The starting design is a 67-residue minibinder with three helices, modelled against a bacterial DUF433 domain-containing protein. Its first helix and part of its second lie along the target's C-terminal helix, while its third crosses a surface of mixed charged and nonpolar side chains.

Target sequence: MSAVETYVRNDEHGVMRVGSTRVMLDSVVAAFQRGDSPESILQQYPSLSLEAVYGAITYYLAHRDEVDDYLRRQEQVWDEERARNADKPDPVTERLRLLKQARDRAG

Starting binder: MSIFERALDVLERAEGLVDSGDSELSRAAQRLYKAIEEYEKTGSEESFEIFKVALREAAYLVRDLEQ

The two are predicted to dock like this:
């Protein structure tokens, strides 16, 4: 096993995680694709080390087809009724705003 | 259940776990709230993709903490 393989593990549910952390590979790859620097990614996910951030990116680049297929499958699991709501915001979005307000008061 | 309804469910469950003090969950919930706001503002495919990742992130943390 190469050293880069130690930066990505599958958890008991088949979710790819970075090192020993609960951070998803998905999160690091998405930030990388947006153009975020490894240092910016570390600021967003402070449970990682900079080594783990670079390791996760290297893993992705070394296994691009496999990871892209995995990410596509994860997205399909969480796919949604976007087309059904494409022309306007739905009432659930307003309820989410109200939940945020309640959270801020309770916090 | 729509993806926005899933997001509401996840955020409500995350609020129920606030006493746990889990900083990763708190950060993930905050990122999800922010992602929803950005999608409401822009409606862009990019902001929607960010929202989907943030939703999975928070959902998996909530699941792990509830066991």

Every structure and effect here is predicted, and none comes from a binding measurement. Each round edits the reference, meaning the best design so far, and is judged against it.

## Round 1

Q: Would swapping the starting design for the E24D/Q30I/E45K variant improve predicted binding?

A: No, it's a lateral change. Binder D24 keeps the salt bridge to target R22 but loses the hydrogen bond to target S47. K45 gives up a salt bridge to target R82, and I30 makes no lasting contact. The starting design remains the reference.

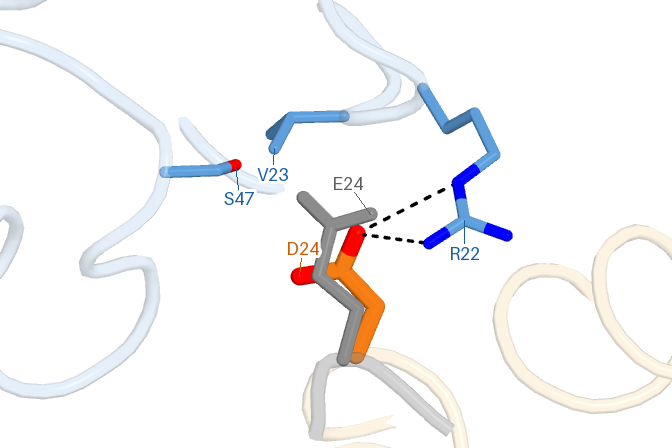
E24D beside target R22, V23 and S47, with the old side chain gray, the new one orange and target residues blue. Throughout, dashed lines are the polar contacts of just the one model drawn; some don't hold up in repeat predictions, and the text doesn't count them.

## Round 2

Q: Is F48L/I50E something I'd regret ordering?

A: Not really; predicted binding is about the same, so the reference stays. On helix 3, L48 loses the phenylalanine's contact with target R82, while E50 forms a salt bridge with target R34. The gain and loss may offset each other.

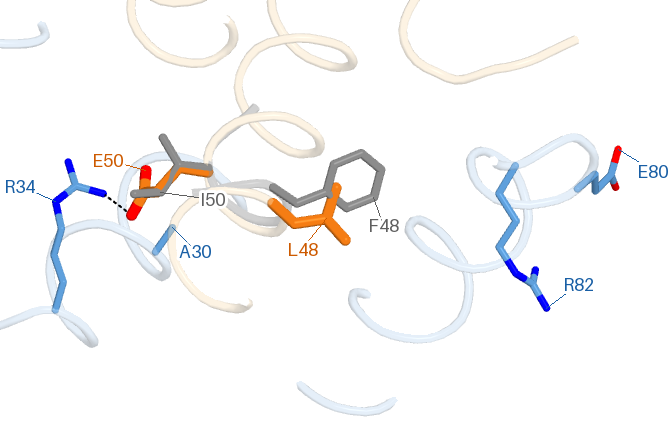
I50E and F48L with target A30, R34, E80 and R82.

## Round 3

Q: Does R6G/D22E/E45Q bring about stronger binding?

A: No, predicted binding weakens sharply, and the variant cannot be placed reliably. In the reference, binder R6 rests against target W78, while D22 and E45 pair with target R22 and R82. Glycine removes a side chain and may loosen helix 1, but no single edit can be blamed.

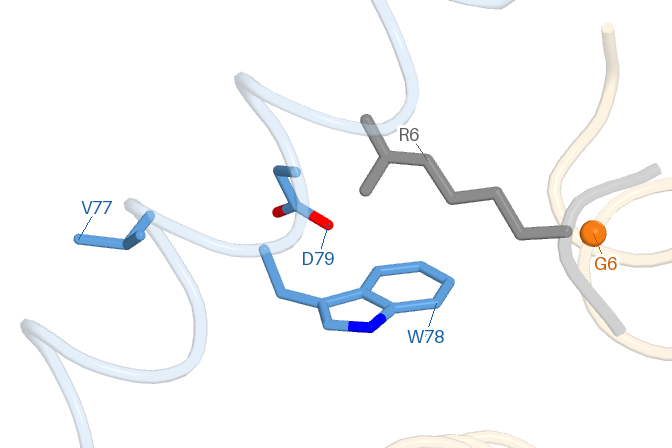
R6G with target V77, W78 and D79.

## Round 4

Q: True or false: L11Q/E24D would cost the binder some binding.

A: True, binding is predicted to fall. Binder L11 grazes target L96 and L99, and Q11 sets a polar amide against that L99. D24 again loses target S47. Since E24D is tolerated in round 1, glutamine in a greasy patch is the likelier cause.

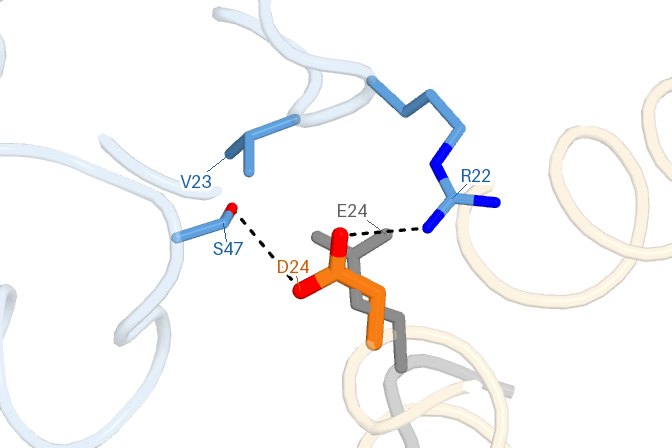
E24D with target R22, V23 and S47.

## Round 5

Q: If we make F48L/E49H, do we lose affinity?

A: No, we gain predicted affinity, and both edits enter the reference. Binder E49 sits near another negative charge, target E75, whereas H49 hydrogen-bonds to it. L48 loses target R82, as in round 2. Relief of repulsion plausibly explains the gain, though E49H is not tested alone.

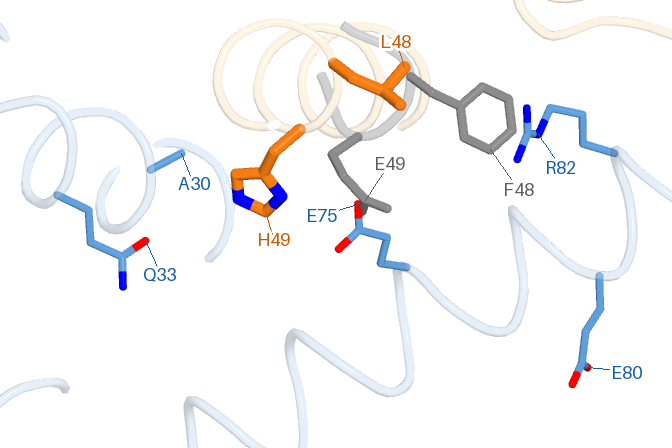
E49H and F48L with target A30, Q33, E75, E80 and R82.

## Round 6

Q: Does S2T make this a better or a worse binder?

A: Neither; it stays comparable in the prediction and is set aside. Binder S2, near the N-terminus, has no steady partner, and threonine only brushes target E81 and N85.

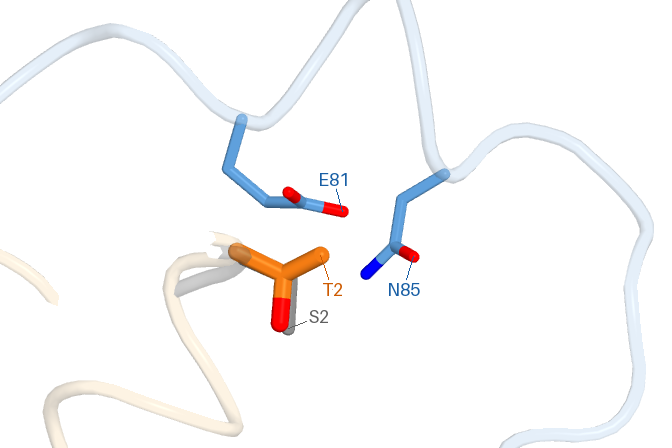
S2T near target E81 and N85, with the old binder laid onto the new pose.

## Round 7

Q: Would trading the reference for the R31T/E40V variant improve our hit?

A: No, it's a large predicted setback. Binder R31 lies against target Y45 and hydrogen-bonds to it and to the backbone of target Q44. The shorter threonine does none of this. Position 40 has no stable contact in either design, which points to the lost arginine.

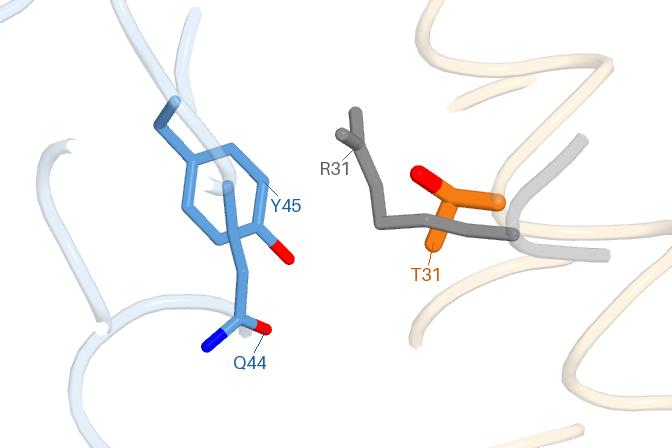
R31T with target Q44 and Y45.

## Round 8

Q: Would I regret ordering E12W/R63L, binding-wise?

A: Probably; modelled binding gets worse. Binder position 12 shifts its contact from target L99 to R95. L63 escapes the like charge of target R17 but also loses the arginine's packing against target H13. Either edit could be responsible.

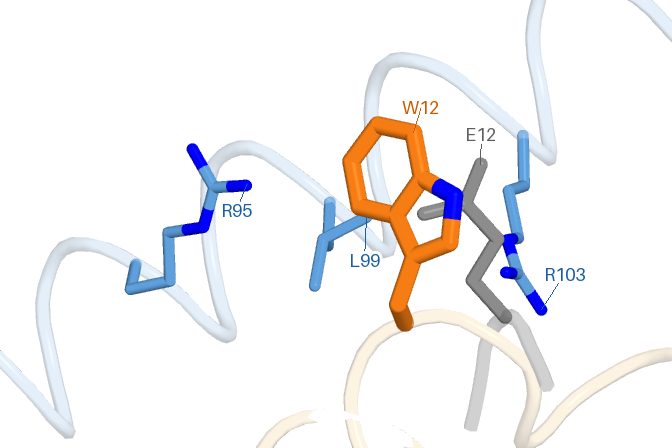
E12W with target R95, L99 and R103.

## Round 9

Q: Does A54R give stronger binding than the reference?

A: Yes, stronger binding is predicted, and A54R is carried forward. Alanine has no steady target contact, while arginine reaches from helix 3 to hydrogen-bond with target Y45. That bond apparently outweighs the cost of approaching the positive target R34.

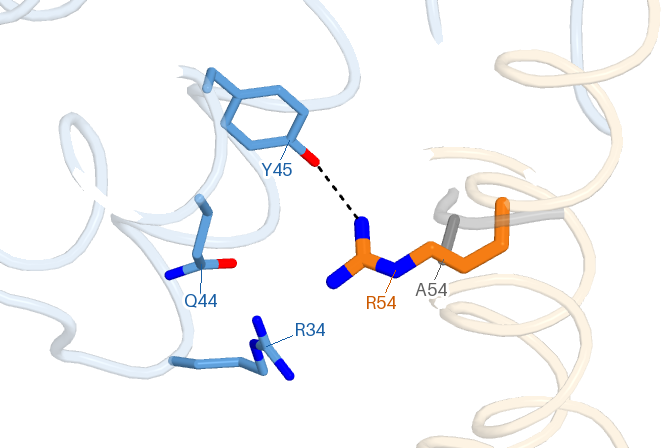
A54R with target R34, Q44 and Y45.

## Round 10

Q: True or false: L8I/R31V/R56V would cost some binding.

A: True, the predicted loss is large, and no dependable bound arrangement emerges. In the reference, binder L8 nestles against target V92, R95 and L96, and R31 holds target Q44 and Y45. Binder R56 pairs with target D26 while lying across M24, Q74 and W78. Valines cannot replace those polar bonds, and the β-branched newcomers may all strain their helices.

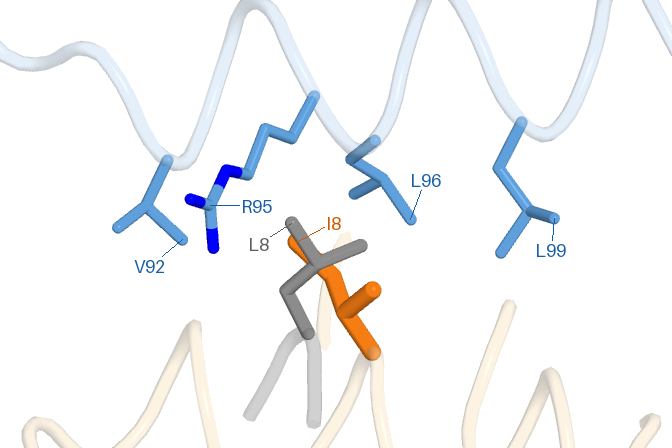
L8I with target V92, R95, L96 and L99.

## Round 11

Q: If we make H49E/D64E, does affinity drop?

A: Yes, computed affinity falls. Binder E49 trades the hydrogen bond with target E75 for the old repulsion. E64 loses the aspartate's salt bridge to target R17 and leans on target R22 instead. Both may contribute, and position 64 shows that keeping a charge need not keep its partner.

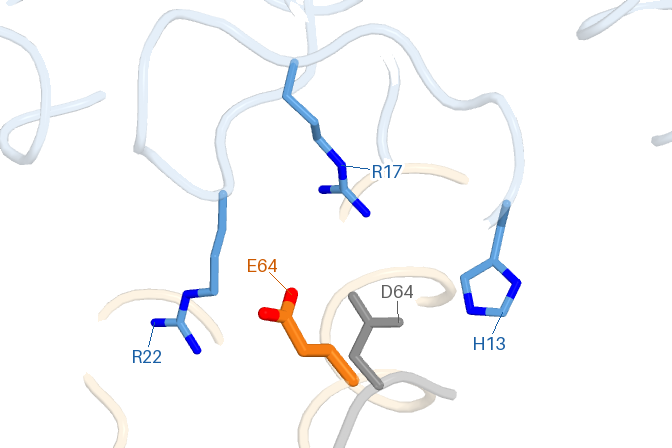
D64E with target H13, R17 and R22.

## Round 12

Q: Could you assess whether V18R makes a better or a worse binder?

A: Neither; predicted binding stays comparable, and the reference stands. Binder V18 has no regular target contact, and arginine brings a like charge near target R103. Exposure to water may soften that repulsion.

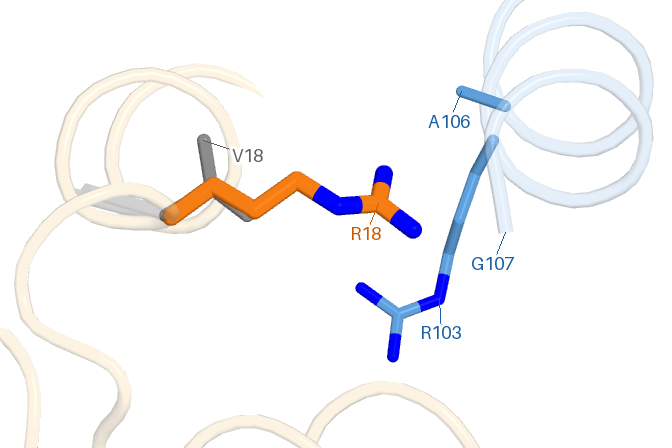
V18R with target R103, A106 and G107.

## Round 13

Q: Would swapping the current reference for its S2T variant improve things?

A: No, the prediction is a sideways move. Binder S2 skims target N85 and D90, and threonine settles more firmly against N85. This peripheral contact seems to add little, and serine stays.

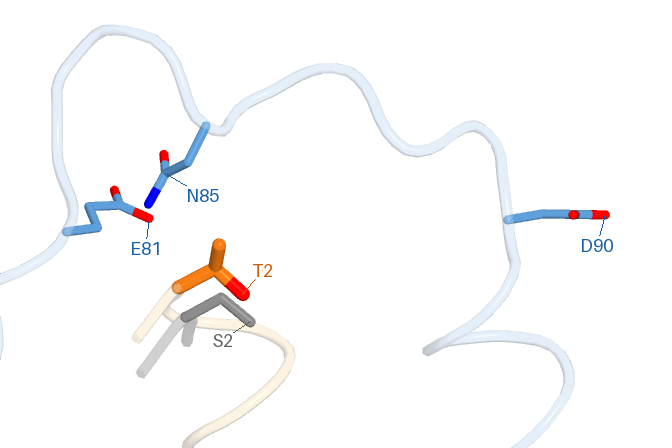
S2T with target E81, N85 and D90.

## Round 14

Q: Is R31I/Y33A/R54V an order I'd regret?

A: Probably; predicted binding gets far worse, with no trustworthy placement on the target. The edits remove the binder arginines that engage target Y45, plus the tyrosine ring lying against target L99, K100 and R103. Their shares cannot be separated, though every variant replacing R31 has fared very poorly.

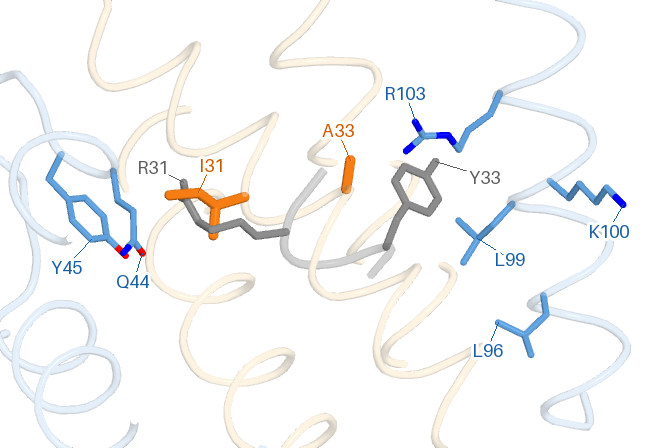
R31I and Y33A with target Q44, Y45, L96, L99, K100 and R103.

## Round 15

Q: Does A29V bring about stronger binding?

A: No; modelled binding about matches the reference, which is kept. Binder A29 has no lasting contact, and valine only just reaches target R103, presumably burying too little surface to matter.

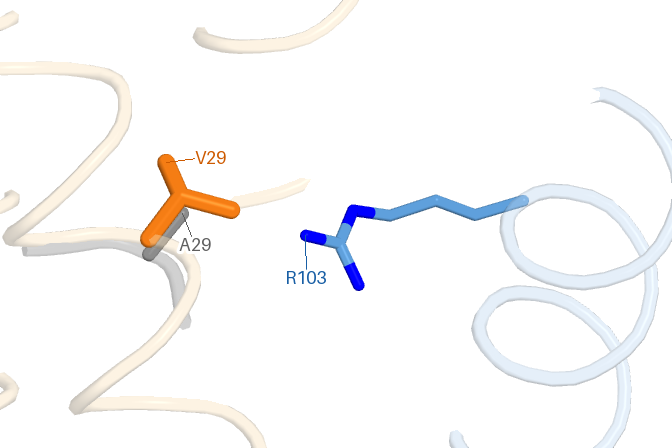
A29V with target R103.

## Round 16

Q: True or false: S2T/Q30D/L65I would cost the binder some of its grip.

A: False; it gains predicted binding, and all three edits join the reference. Binder Q30 merely grazes target R103, but D30 forms a salt bridge with it, and binder S26 now hydrogen-bonds to the same arginine. T2 and I65 make only glancing contacts. With S2T neutral alone, the new charge pair is the likeliest explanation, though L65I may contribute.

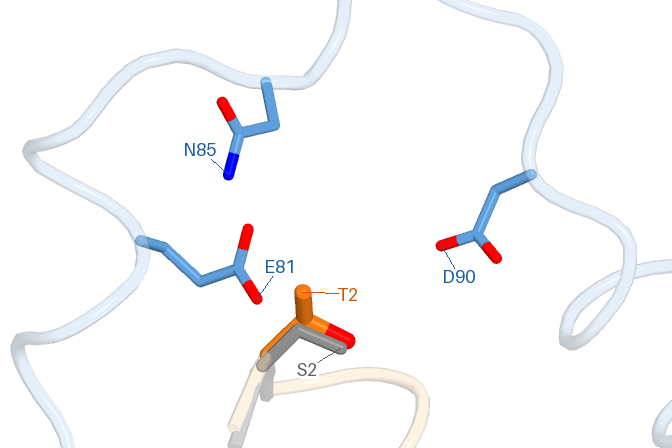
S2T with target E81, N85 and D90.

## Round 17

Q: If we make M1P/V18R/A29V, do we lose affinity?

A: No, predicted affinity holds about level, and the reference is unchanged. Binder P1 brushes target E80 and E81, and R18 brushes target A106. V29 sits more closely against target R103 than alanine does, without evident benefit.

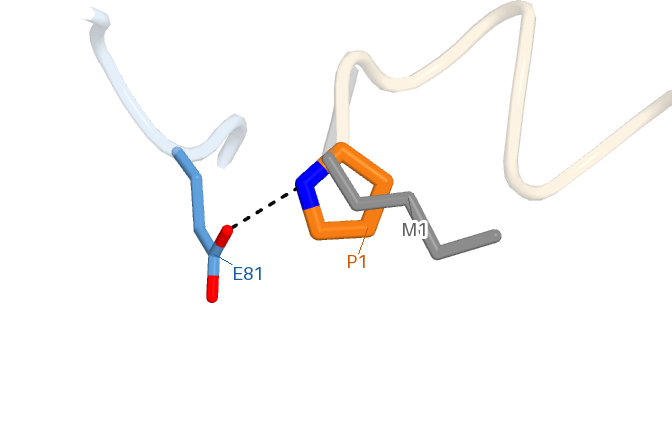
M1P with target E81.

## Round 18

Q: Does V18R/A29V turn this into a better or a worse binder?

A: Neither; expected binding is comparable, so the pair is left out. Binder V29 rests on target R103, while R18 puts a positive charge near it. Each edit is also neutral alone on the earlier reference.

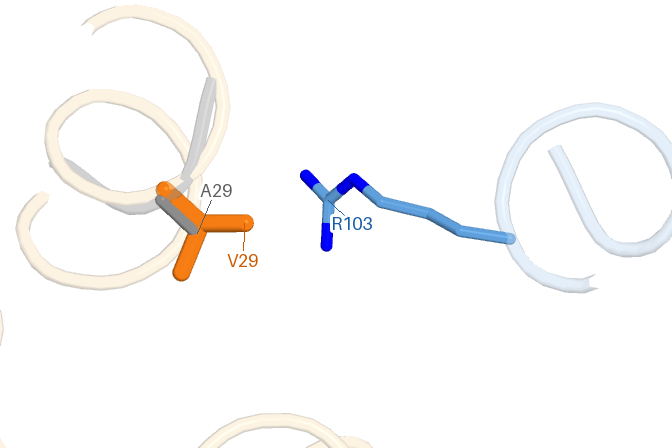
A29V beside target R103.

## Round 19

Q: Would replacing the reference with its A29V variant improve our hit?

A: No, it's a lateral change in predicted binding. Valine again turns a light touch on target R103 into packing, perhaps adding little because binder D30 and S26 already hold that side chain. Alanine stays.

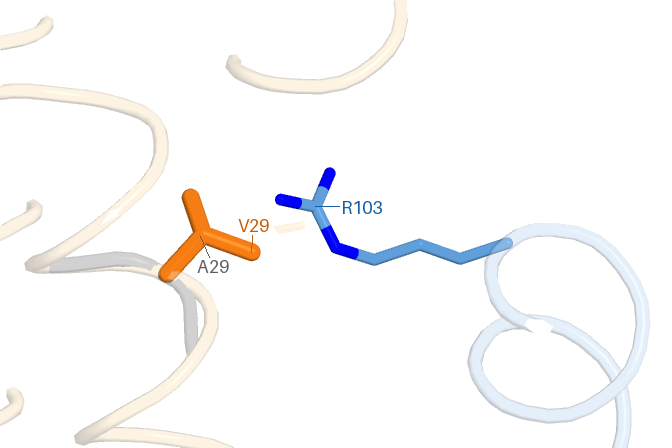
A29V and target R103.

## What this target wants

The best design is the round 16 variant, which carries S2T/Q30D/F48L/E49H/A54R/L65I and is predicted to bind far better than the start, with a confidently modelled interface.

Final binder: MTIFERALDVLERAEGLVDSGDSELSRAADRLYKAIEEYEKTGSEESLHIFKVRLREAAYLVRDIEQ

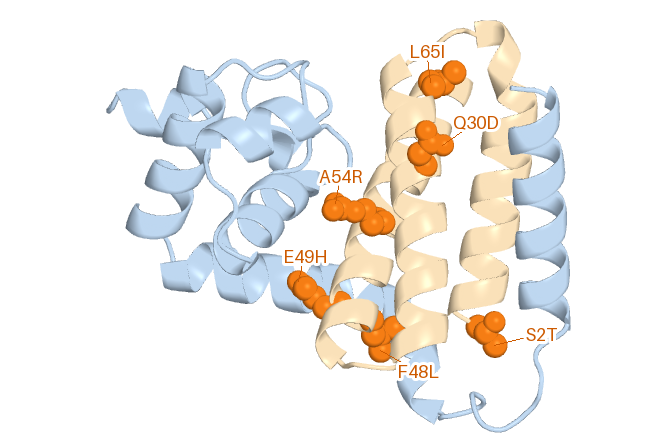
The final complex, with the target pale blue, the binder pale orange and side chains that differ from the start as orange spheres.

The predictions favor long hydrogen-bond donors around target Q44 and Y45, supplied by binder R31 and R54. They also favor histidine over an acid at position 49, facing target E75, and aspartate at position 30, facing target R103. Only the gain from A54R is isolated; the other preferences are inferred from combined edits.

The rest of the modelled interface mixes packing with charge pairs. Hydrophobic binder F4, L8 and I36 cover the patch around target V92 and L96, and L55 meets target W78. Aromatic Y33 lies on target K100 and R103, and Y60 on target V15 and M24. Binder R56 pairs with target D26, K52 with target E75 and D79, D22 and E24 with target R22, and D64 with target R17.

The predictions argue against short β-branched residues at position 31 and an acid at 49. More tentatively, they disfavor glycine at 6, glutamine at 11, lengthening D64, trimming Y33 or R56, and the E12W/R63L pair. The edits tried at positions 1, 2, 18 and 29 make little predicted difference, so matching charges and hydrogen bonds looks more promising than adding light contacts at the rim.